The target is Carbon monoxide dehydrogenase E protein from Actinomycetes.

Target sequence: MLRRRRPARPELVLLCDVSGSVSGFSDFTMLLVQALHDQFSKVRMFAFVNRIDEVTRLLVHGAADPEGLGARIRAEATLTGWHGSSDYGVALGEFAERYGDAVGPRTTVFVLGDARTNMSDPNLPAVRHLTERARRVYWLNPEARSHWGTGDSAALAYAELAEMHECRNARQLGDIVGRLLPI

Starting minibinder: MSDDFFDELSDDELIELLKALGMTDEELARIENIPDRARRRLYKLIARELAEDSPGFPEWVRARR

The predicted pose of the binder on its target:
């Protein structure tokens, strides 16, 4: 079926922290894809802990089994990456270097994660670069806003660069996505 | 908590349940913009979450039906 659209539809990029601290949060990924699917011509998905890799192929399975997608993403990360603590600075830097072609002026980026850097450099220049290249960068953080900036959280610093939303549950996710539509 | 309970409800029944569990009309109106596949899944997930916070939920919900 051929759709009549504005000339160039936007593209969607998902950057998903799949570390143990946010493991249940990735289950919302398929909801984002389903809710936004008709608005985007292309969707790419990346998973990270301290390394980042493209896992877009997993979206095919998520269409058939949306509730199982989170488990599949975590399994992929275990097979291809380290099981260590999240390192947002390294992961976002690697994304910029290896996958810079994924982001352009029509790209909406969602970062899904708690922004805890485990005492590593948050790499704010990488985030600034991302926000300058993308049309929009949203950051969905599964931690309560009162915890942003506590301990090893770089959330407040990241929130100065990207639009950060507390997203602890399905009610909050629905509200966020509903406000973003239509794109 | 059983997914079977929510799977048996129509979208209209889920919306009424969400209102009874405390969702505002404004919140529900925003979710209406979401495509049907994702919206129904959100209805069920939100209802499950709110029900877990509501003592006696299975009993008083059944009484309403």
């Amino acid at each position: 079926m051929l759709r009549r659209r504005r000339p160039a539809r936007p593209e969607l990029v998902l950057l998903c922290d799949v570390s143990g601290s946010v493991s249940g949060f990735s289950d919302f990924t398929m909801l984002l894809v389903q809710a936004l699917h008709d608005q985007f011509s292309k969707v790419r998905m990346f998973a990270f802990v301290n390394r980042i890799d493209e896992v877009t192929r997993l979206l095919v399975h998520g269409a058939a089994d949306p509730e199982g997608l989170g488990a599949r993403i975590r399994a992929e990360a275990t097979l291809t990456g380290w099981h260590g603590s999240s390192d947002y600075g390294v992961a976002l830097g690697e994304f910029a270097e290896r996958y810079g072609d994924a982001v352009g002026p029509r790209t909406t980026v969602f970062v899904l994660g708690d922004a805890r850097t485990n005492m590593s450099d948050p790499n704010l220049p990488a985030v600034r670069h991302l926000t300058e290249r993308a049309r929009r960068v949203y950051w969905l953080n599964p931690e309560a806003r009162s915890h942003w900036g506590t301990g090893d959280s770089a959330a407040l610093a990241y929130a100065e660069l990207a639009e950060m939303h507390e997203c602890r549950n399905a009610r909050q996710l629905g509200d966020i996505v509903g406000r973003l539509l239509p794109i | 908590m059983s997914d079977d309970f929510f799977d048996e409800l129509s979208d209209d029944e889920l919306i009424e349940l969400l209102k009874a569990l405390g969702m505002t009309d404004e919140e529900l109106a925003r979710i209406e913009n979401i495509p049907d596949r994702a919206r129904r899944r959100l209805y069920k997930l939100i209802a499950r979450e709110l029900a877990e916070d509501s003592p006696g939920f299975p009993e008083w919900v059944r009484a309403r039906r």

Nothing was measured in the lab: the structures were predicted, and each effect was judged from the modelled interface.

## Variant 1

E8S/M23L/R41I/L50E was predicted to be strongly deleterious, leaving the starting design as the incumbent. In the binder's fourth helix, R41 had rested against target L31 and P66, whereas I41 met L31 and L32. The binder's L23 and E50 both engaged target R171 more closely than their predecessors, the glutamate through a salt bridge, while position 8 stayed out of contact. The binder also shifted on the target, and these reasonable-looking contacts did not explain the loss.

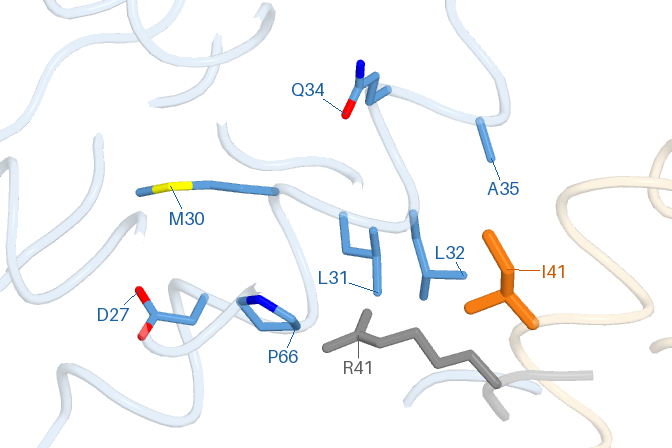
R41I near target L31, L32 and P66, with the old side chain in gray, the new one in orange and target residues in blue. Each close-up shows one of several predicted models, with close polar atoms joined by dashes; the text counts only contacts that most of the models share.

## Variant 2

R37K/L42F/L45I/E49V, all in helix 4, came out far behind in the prediction. The model could not place it reliably. Binder R37 and L45 had only grazed the target, but L42 had lain against target G174, and E49 had hydrogen-bonded to the backbone of target A170. Valine cannot make that side-chain bond, and phenylalanine may have fitted poorly over the glycine, though neither change was tested alone.

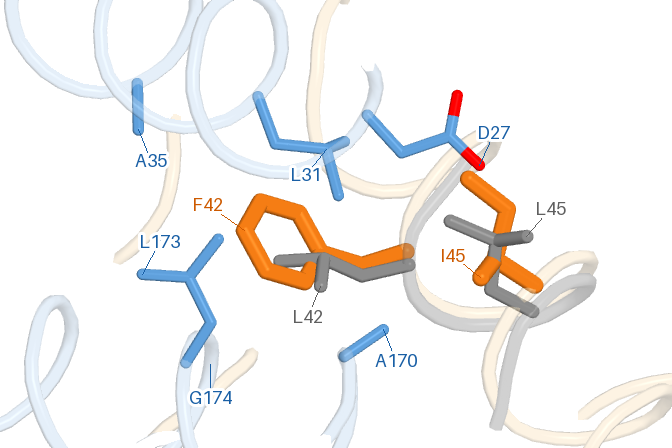
L42F and L45I, with target L31, A170 and G174 nearby.

## Variant 3

M23L/R30N/L45Q came out ahead in the prediction and became the incumbent. In helix 3, binder R30 had formed a salt bridge with target D175 but also lay near the positive R179. N30 hydrogen-bonded to D175 and touched G178 and R179, plausibly keeping a polar link without the repulsion.

Binder L23 settled against target R171, and Q45 reached target L31 and A170. As the binder repositioned, its N33 gained a hydrogen bond to the backbone of target G178. Since M23L had also appeared in the losing first variant, it was no guarantee of improvement.

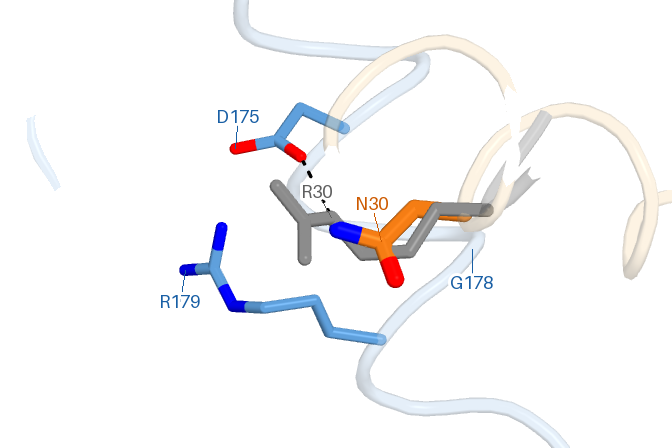
R30N beside target D175, G178 and R179.

## Variant 4

The prediction for E26A/E27K/L42N was strongly deleterious, with no dependable binding arrangement. Binder E26 had been marginal to the interface, but E27 had paired with target R171, and lysine would bring like charges together there. L42N also put a polar amide where leucine had covered target L31 and G174. Either change could have accounted for the loss.

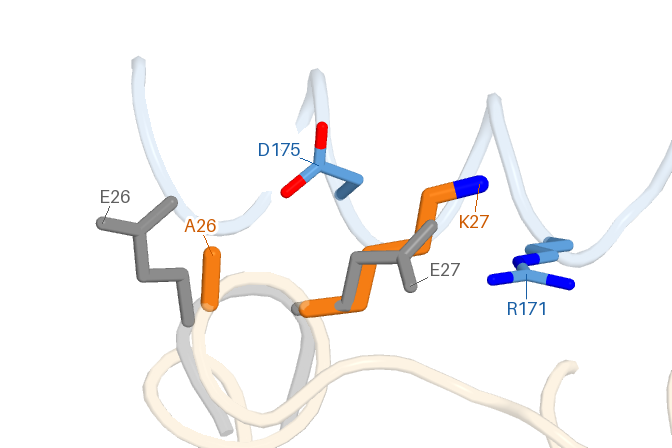
E27K and E26A near target R171 and D175, with the variant overlaid on the earlier design's pose.

## Variant 5

N30R/N33I/Q45I/E49F fell far behind the incumbent in the prediction, and its placement was uncertain. It removed the binder side chains that had hydrogen-bonded to the target's G178 and A170 backbones, N33 and E49, and restored arginine near target R179. Isoleucine also replaced the Q45 that had touched target L31 and A170. Greater hydrophobicity apparently did not compensate for the missing polar groups.

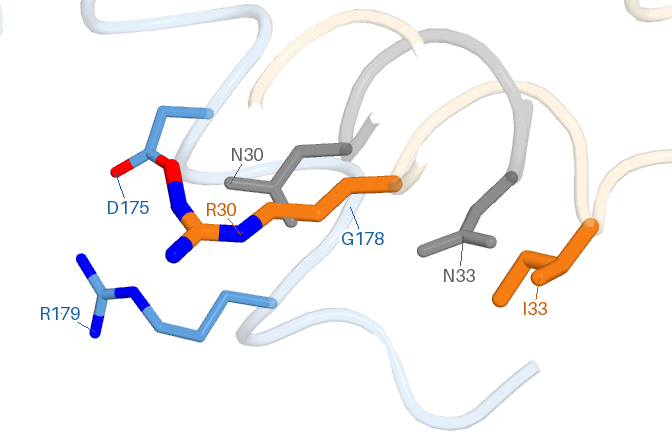
N30R and N33I alongside target D175, G178 and R179.

## Variant 6

A strongly deleterious effect was predicted for L23N/I31P/R41Y, which the model could not dock with confidence. The substitutions removed the leucine against target R171, the isoleucine over target G174 and the arginine that had hydrogen-bonded to target Q34. Proline lacks a backbone amide hydrogen, so it may also have distorted binder helix 3.

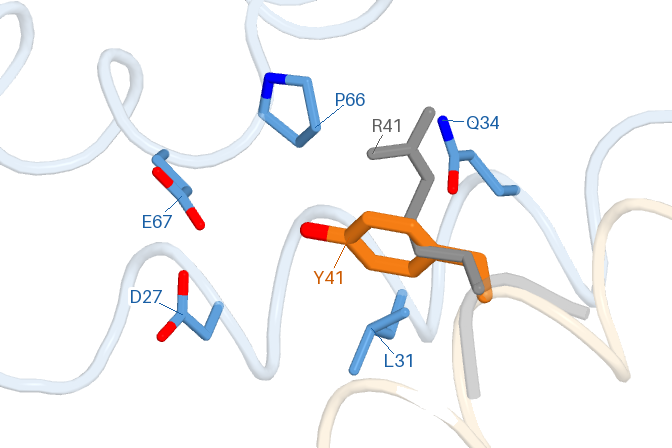
R41Y near target L31, Q34 and P66, with the variant superimposed on the earlier design's pose.

## Variant 7

L23Q/I31F/R41Y also came out far behind in the prediction. Binder Q23 still touched target R171, and F31 spread across target G174 and D175. Y41 kept contact with target L31 but lost Q34 and P66. The binder moved, giving up the backbone hydrogen bond between its G22 and target R171, along with E27's packing against R171 and D175. The larger ring at position 31 may have displaced this edge of the interface.

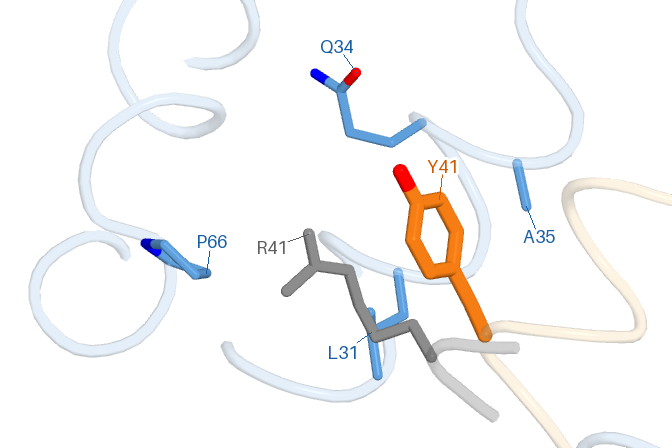
R41Y among target L31, Q34, A35 and P66.

## Variant 8

F6W/L21E/N33R/R64N was predicted to be beneficial and was carried forward as the incumbent. Binder R33 preserved the hydrogen bond to the backbone of target G178, E21 merely brushed target R171, and positions 6 and 64 made no lasting contact.

Those local changes explained little, but the binder also resettled. Its P35 and A38 now met target L36, and its L42 reached target F28, while R41 drew away from target L31. Better seating on this hydrophobic surface may have supplied the gain.

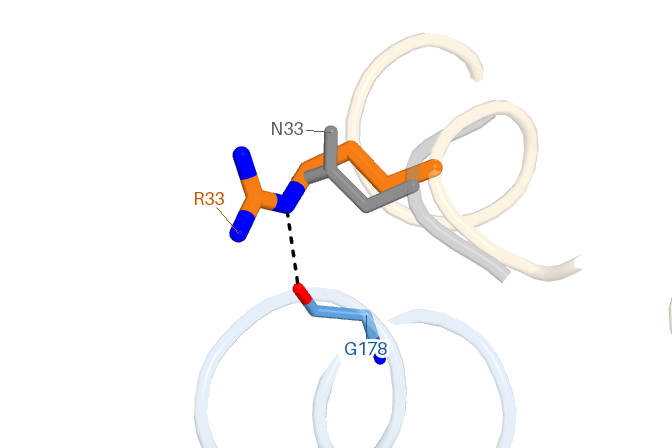
N33R next to target G178.

## Variant 9

With I31L/R41I/P58D, the design came out ahead in the prediction again, giving a new incumbent. Binder L31 covered target G174 as isoleucine had. I41 lay against target F28, a nonpolar partner that arginine had hardly reached. In helix 5, P58 had only skimmed target S21, whereas D58 formed a salt bridge and a backbone-to-backbone hydrogen bond with target R168.

Farther along, binder V61 and N64 gained contact with target P142 and S21, respectively. R41I had been part of the first variant's loss, so its value either depended on context or was masked by the accompanying substitutions.

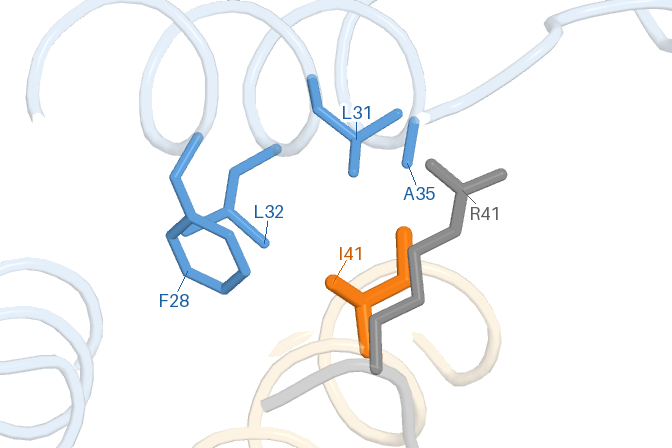
R41I with target F28, L31, L32 and A35.

## Variant 10

N30D/I46V/F57L was predicted to be deleterious. Binder F57 had nestled among target F25, F28, R168, N169, A170 and L173. L57 held none of these contacts, and its neighbor D58 lost target R168, suggesting that the aromatic ring had helped seat helix 5. Meanwhile, binder D30 traded a hydrogen bond to target D175 for a like-charge encounter, another possible cost. V46 retained isoleucine's partners, target A170 and R171.

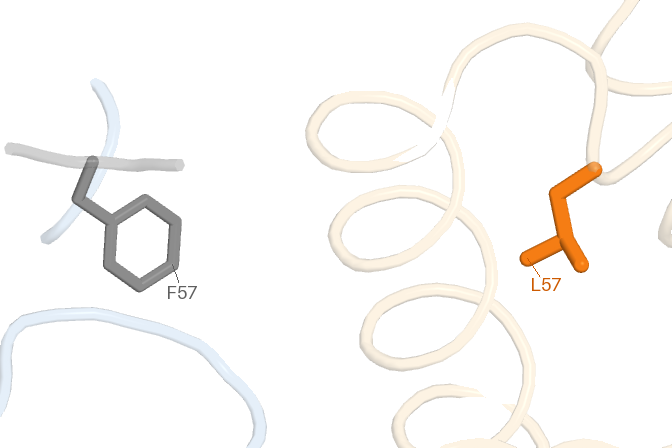
F57L with the old binder overlaid on the new pose, where no target residue is close enough to be drawn.

## Variant 11

A38M/L42F/I46T, along helix 4, came out well behind in the prediction, by a large margin. Binder M38 met target Q34 and A35 in place of L36. F42 kept target G174 and gained L173 but left F28 and L32, while T46 kept R171 and lost A170. The binder shifted, and its P35 parted from target L36 and Q39. The bulkier side chains at 38 and 42 may have prevented the close fit of alanine and leucine.

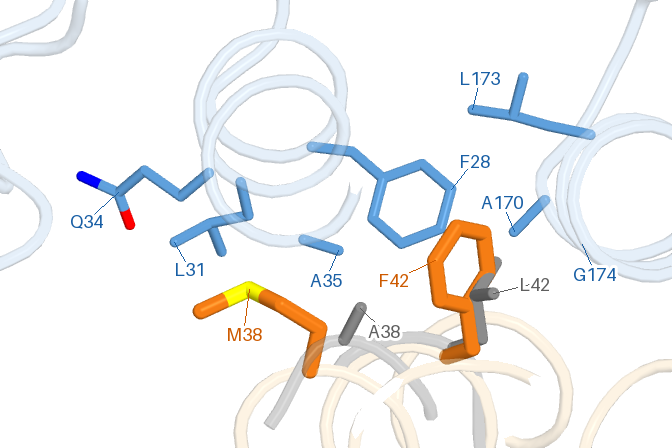
L42F and A38M amid target F28, Q34, A35, L173 and G174.

## Variant 12

The predicted effect of E27Y/I46W/W60Q was deleterious. Binder Y27 replaced the salt bridge to target R171 with hydrogen bonds to the target backbone at R171 and D175. W46 lost target A170, and Q60 lost tryptophan's faint contacts around target S21.

In the altered arrangement, binder R33 found new backbone partners, but G22 and L23 lost their links to target R171, and N30 its hydrogen bond to target D175. The new bonds apparently did not repay the disruption.

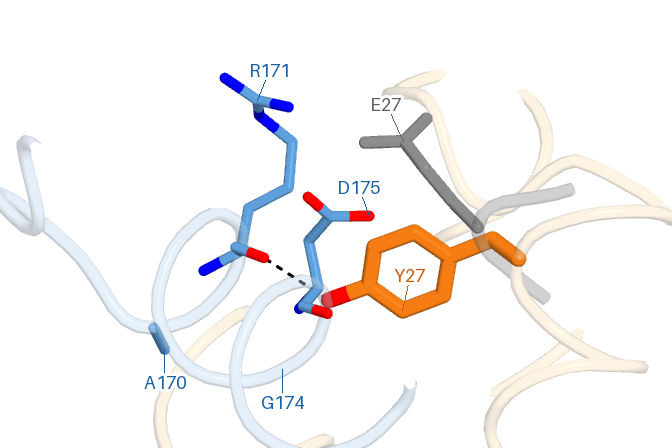
E27Y beside target R171, G174 and D175.

## Variant 13

R37E/E49R/D58S was predicted to be strongly deleterious and yielded no trustworthy complex. Binder R37 had leaned on target A35, E49 had bonded to the backbone of target A170, and D58 had paired with target R168. Removing both acids and adding an arginine probably suited this stretch poorly, given the target's positive R168 and R171, although the reversal at 37 may also have mattered.

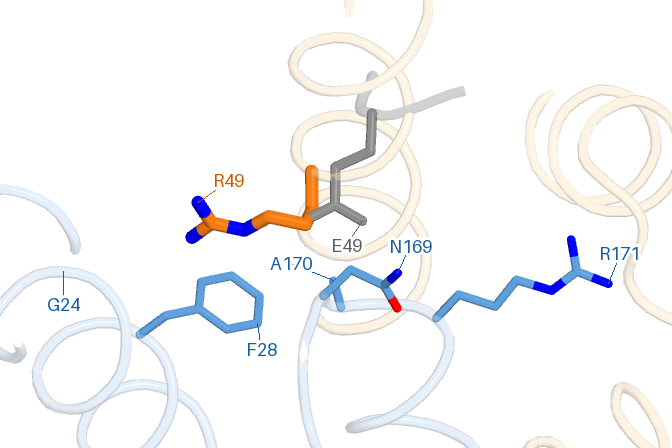
E49R near target N169, A170 and R171, with the variant overlaid on the earlier design's pose.

## Variant 14

In the prediction, L23Y/L42N/E49Y came out far behind, with no reliable placement. Tyrosines replaced the leucine beside target R171 and the glutamate bonded to target A170. Asparagine took the place of binder L42, which had bridged target F28, L32 and G174. Such a nonpolar site would probably offer an amide few hydrogen-bonding partners.

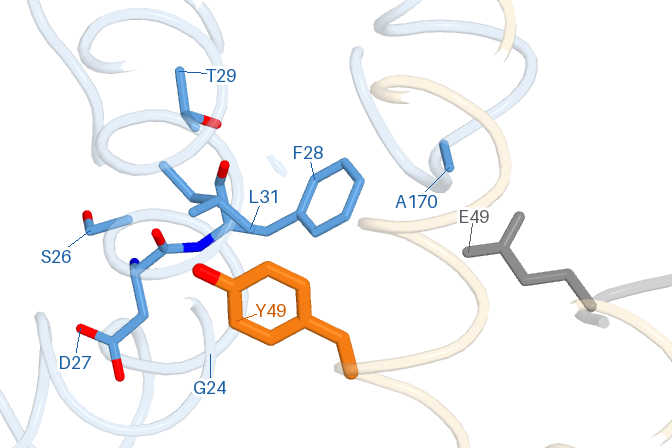
E49Y near target G24, F28 and A170, with the variant superimposed on the earlier design's pose.

## Variant 15

E27R/R37V/L42F/N64L was predicted to be highly deleterious. Binder R27 lost the salt bridge to target R171 and lay against D175, while V37 and L64 let go of target A35 and S21. F42 again left target F28 and L32, this time touching L31, A35, L173 and G174.

The repositioned binder formed salt bridges from E49 and D53 to target R171, but lost G22's hydrogen bond to it and the packing around target L36. New charge pairs did not appear to make up for the altered seating.

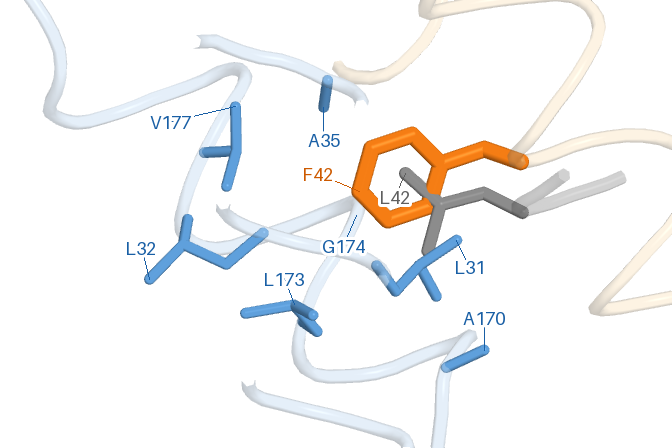
L42F surrounded by target L31, L32, A35, L173 and G174.

## Variant 16

E52K/G56A/D58E was predicted to be neutral, so the incumbent stayed. Binder position 52 remained out of contact, and A56 lost glycine's light touch on target R168 and N169. E58 no longer engaged target R168, and binder F57 lost target F25 and F28. These losses did not explain the unchanged outcome, and they left doubt about how much the helix 5 contacts contributed.

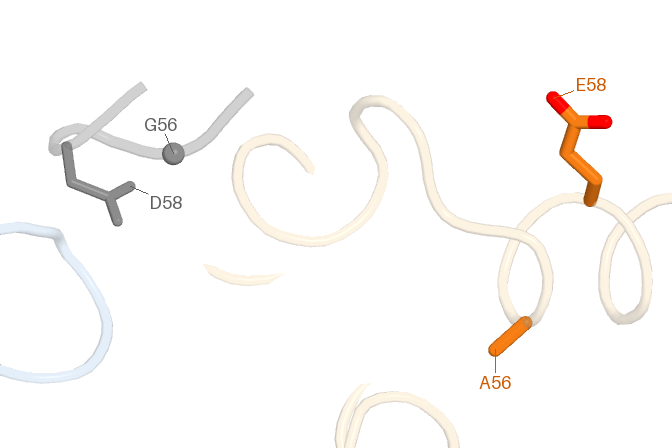
D58E and G56A with the old binder overlaid on the new pose, where no target residue is close enough to be drawn.

## The resulting design

The best design was variant 9, which accumulated F6W/L21E/M23L/R30N/I31L/N33R/R41I/L45Q/P58D/R64N. It came out far ahead of the starting design in the prediction, with a confidently modelled interface.

Final sequence: MSDDFWDELSDDELIELLKAEGLTDEELANLERIPDRARRILYKQIARELAEDSPGFDEWVRANR

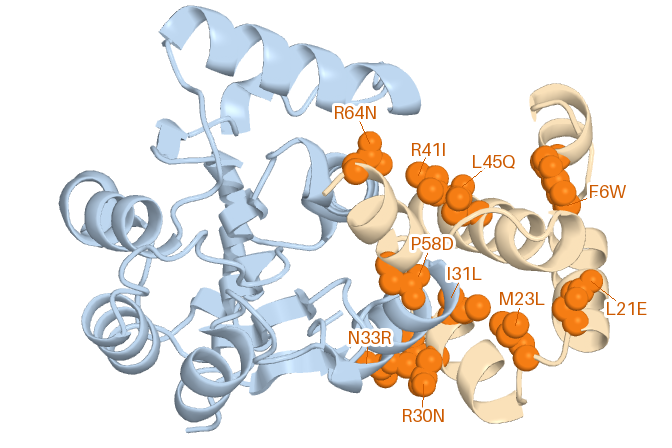
The whole final complex, with the target in pale blue, the binder in pale orange and side chains that differ from the start as orange spheres.

## What the predictions favored

Because substitutions were always tested in groups, these preferences are inferences. The predictions favored compact nonpolar side chains on the target surface formed by F28, L32, L36, A170 and G174. The binder supplied leucines at 31 and 42, isoleucines at 41 and 46, and alanine at 38, with I34 covering target V177 and G178.

Around that core, they favored specific polar partners. Binder E27 paired with target R171, assisted by the G22 backbone and L23. Neutral N30 sat between the opposite charges of target D175 and R179, R33 donated a hydrogen bond to the backbone of target G178, and E49 bonded to the backbone of target A170. An aromatic F57 near target F25 and F28, followed by D58 at target R168, extended the interface, though its importance was less certain.

The changes to avoid were those that recurred in losing variants: phenylalanine or asparagine at binder position 42, a positive charge at 27, tyrosine at 41, and replacement of L23, R37, I46 or E49. Overall, the predictions favored close aliphatic packing with the links to target A170 and R171 intact over added bulk or extra salt bridges.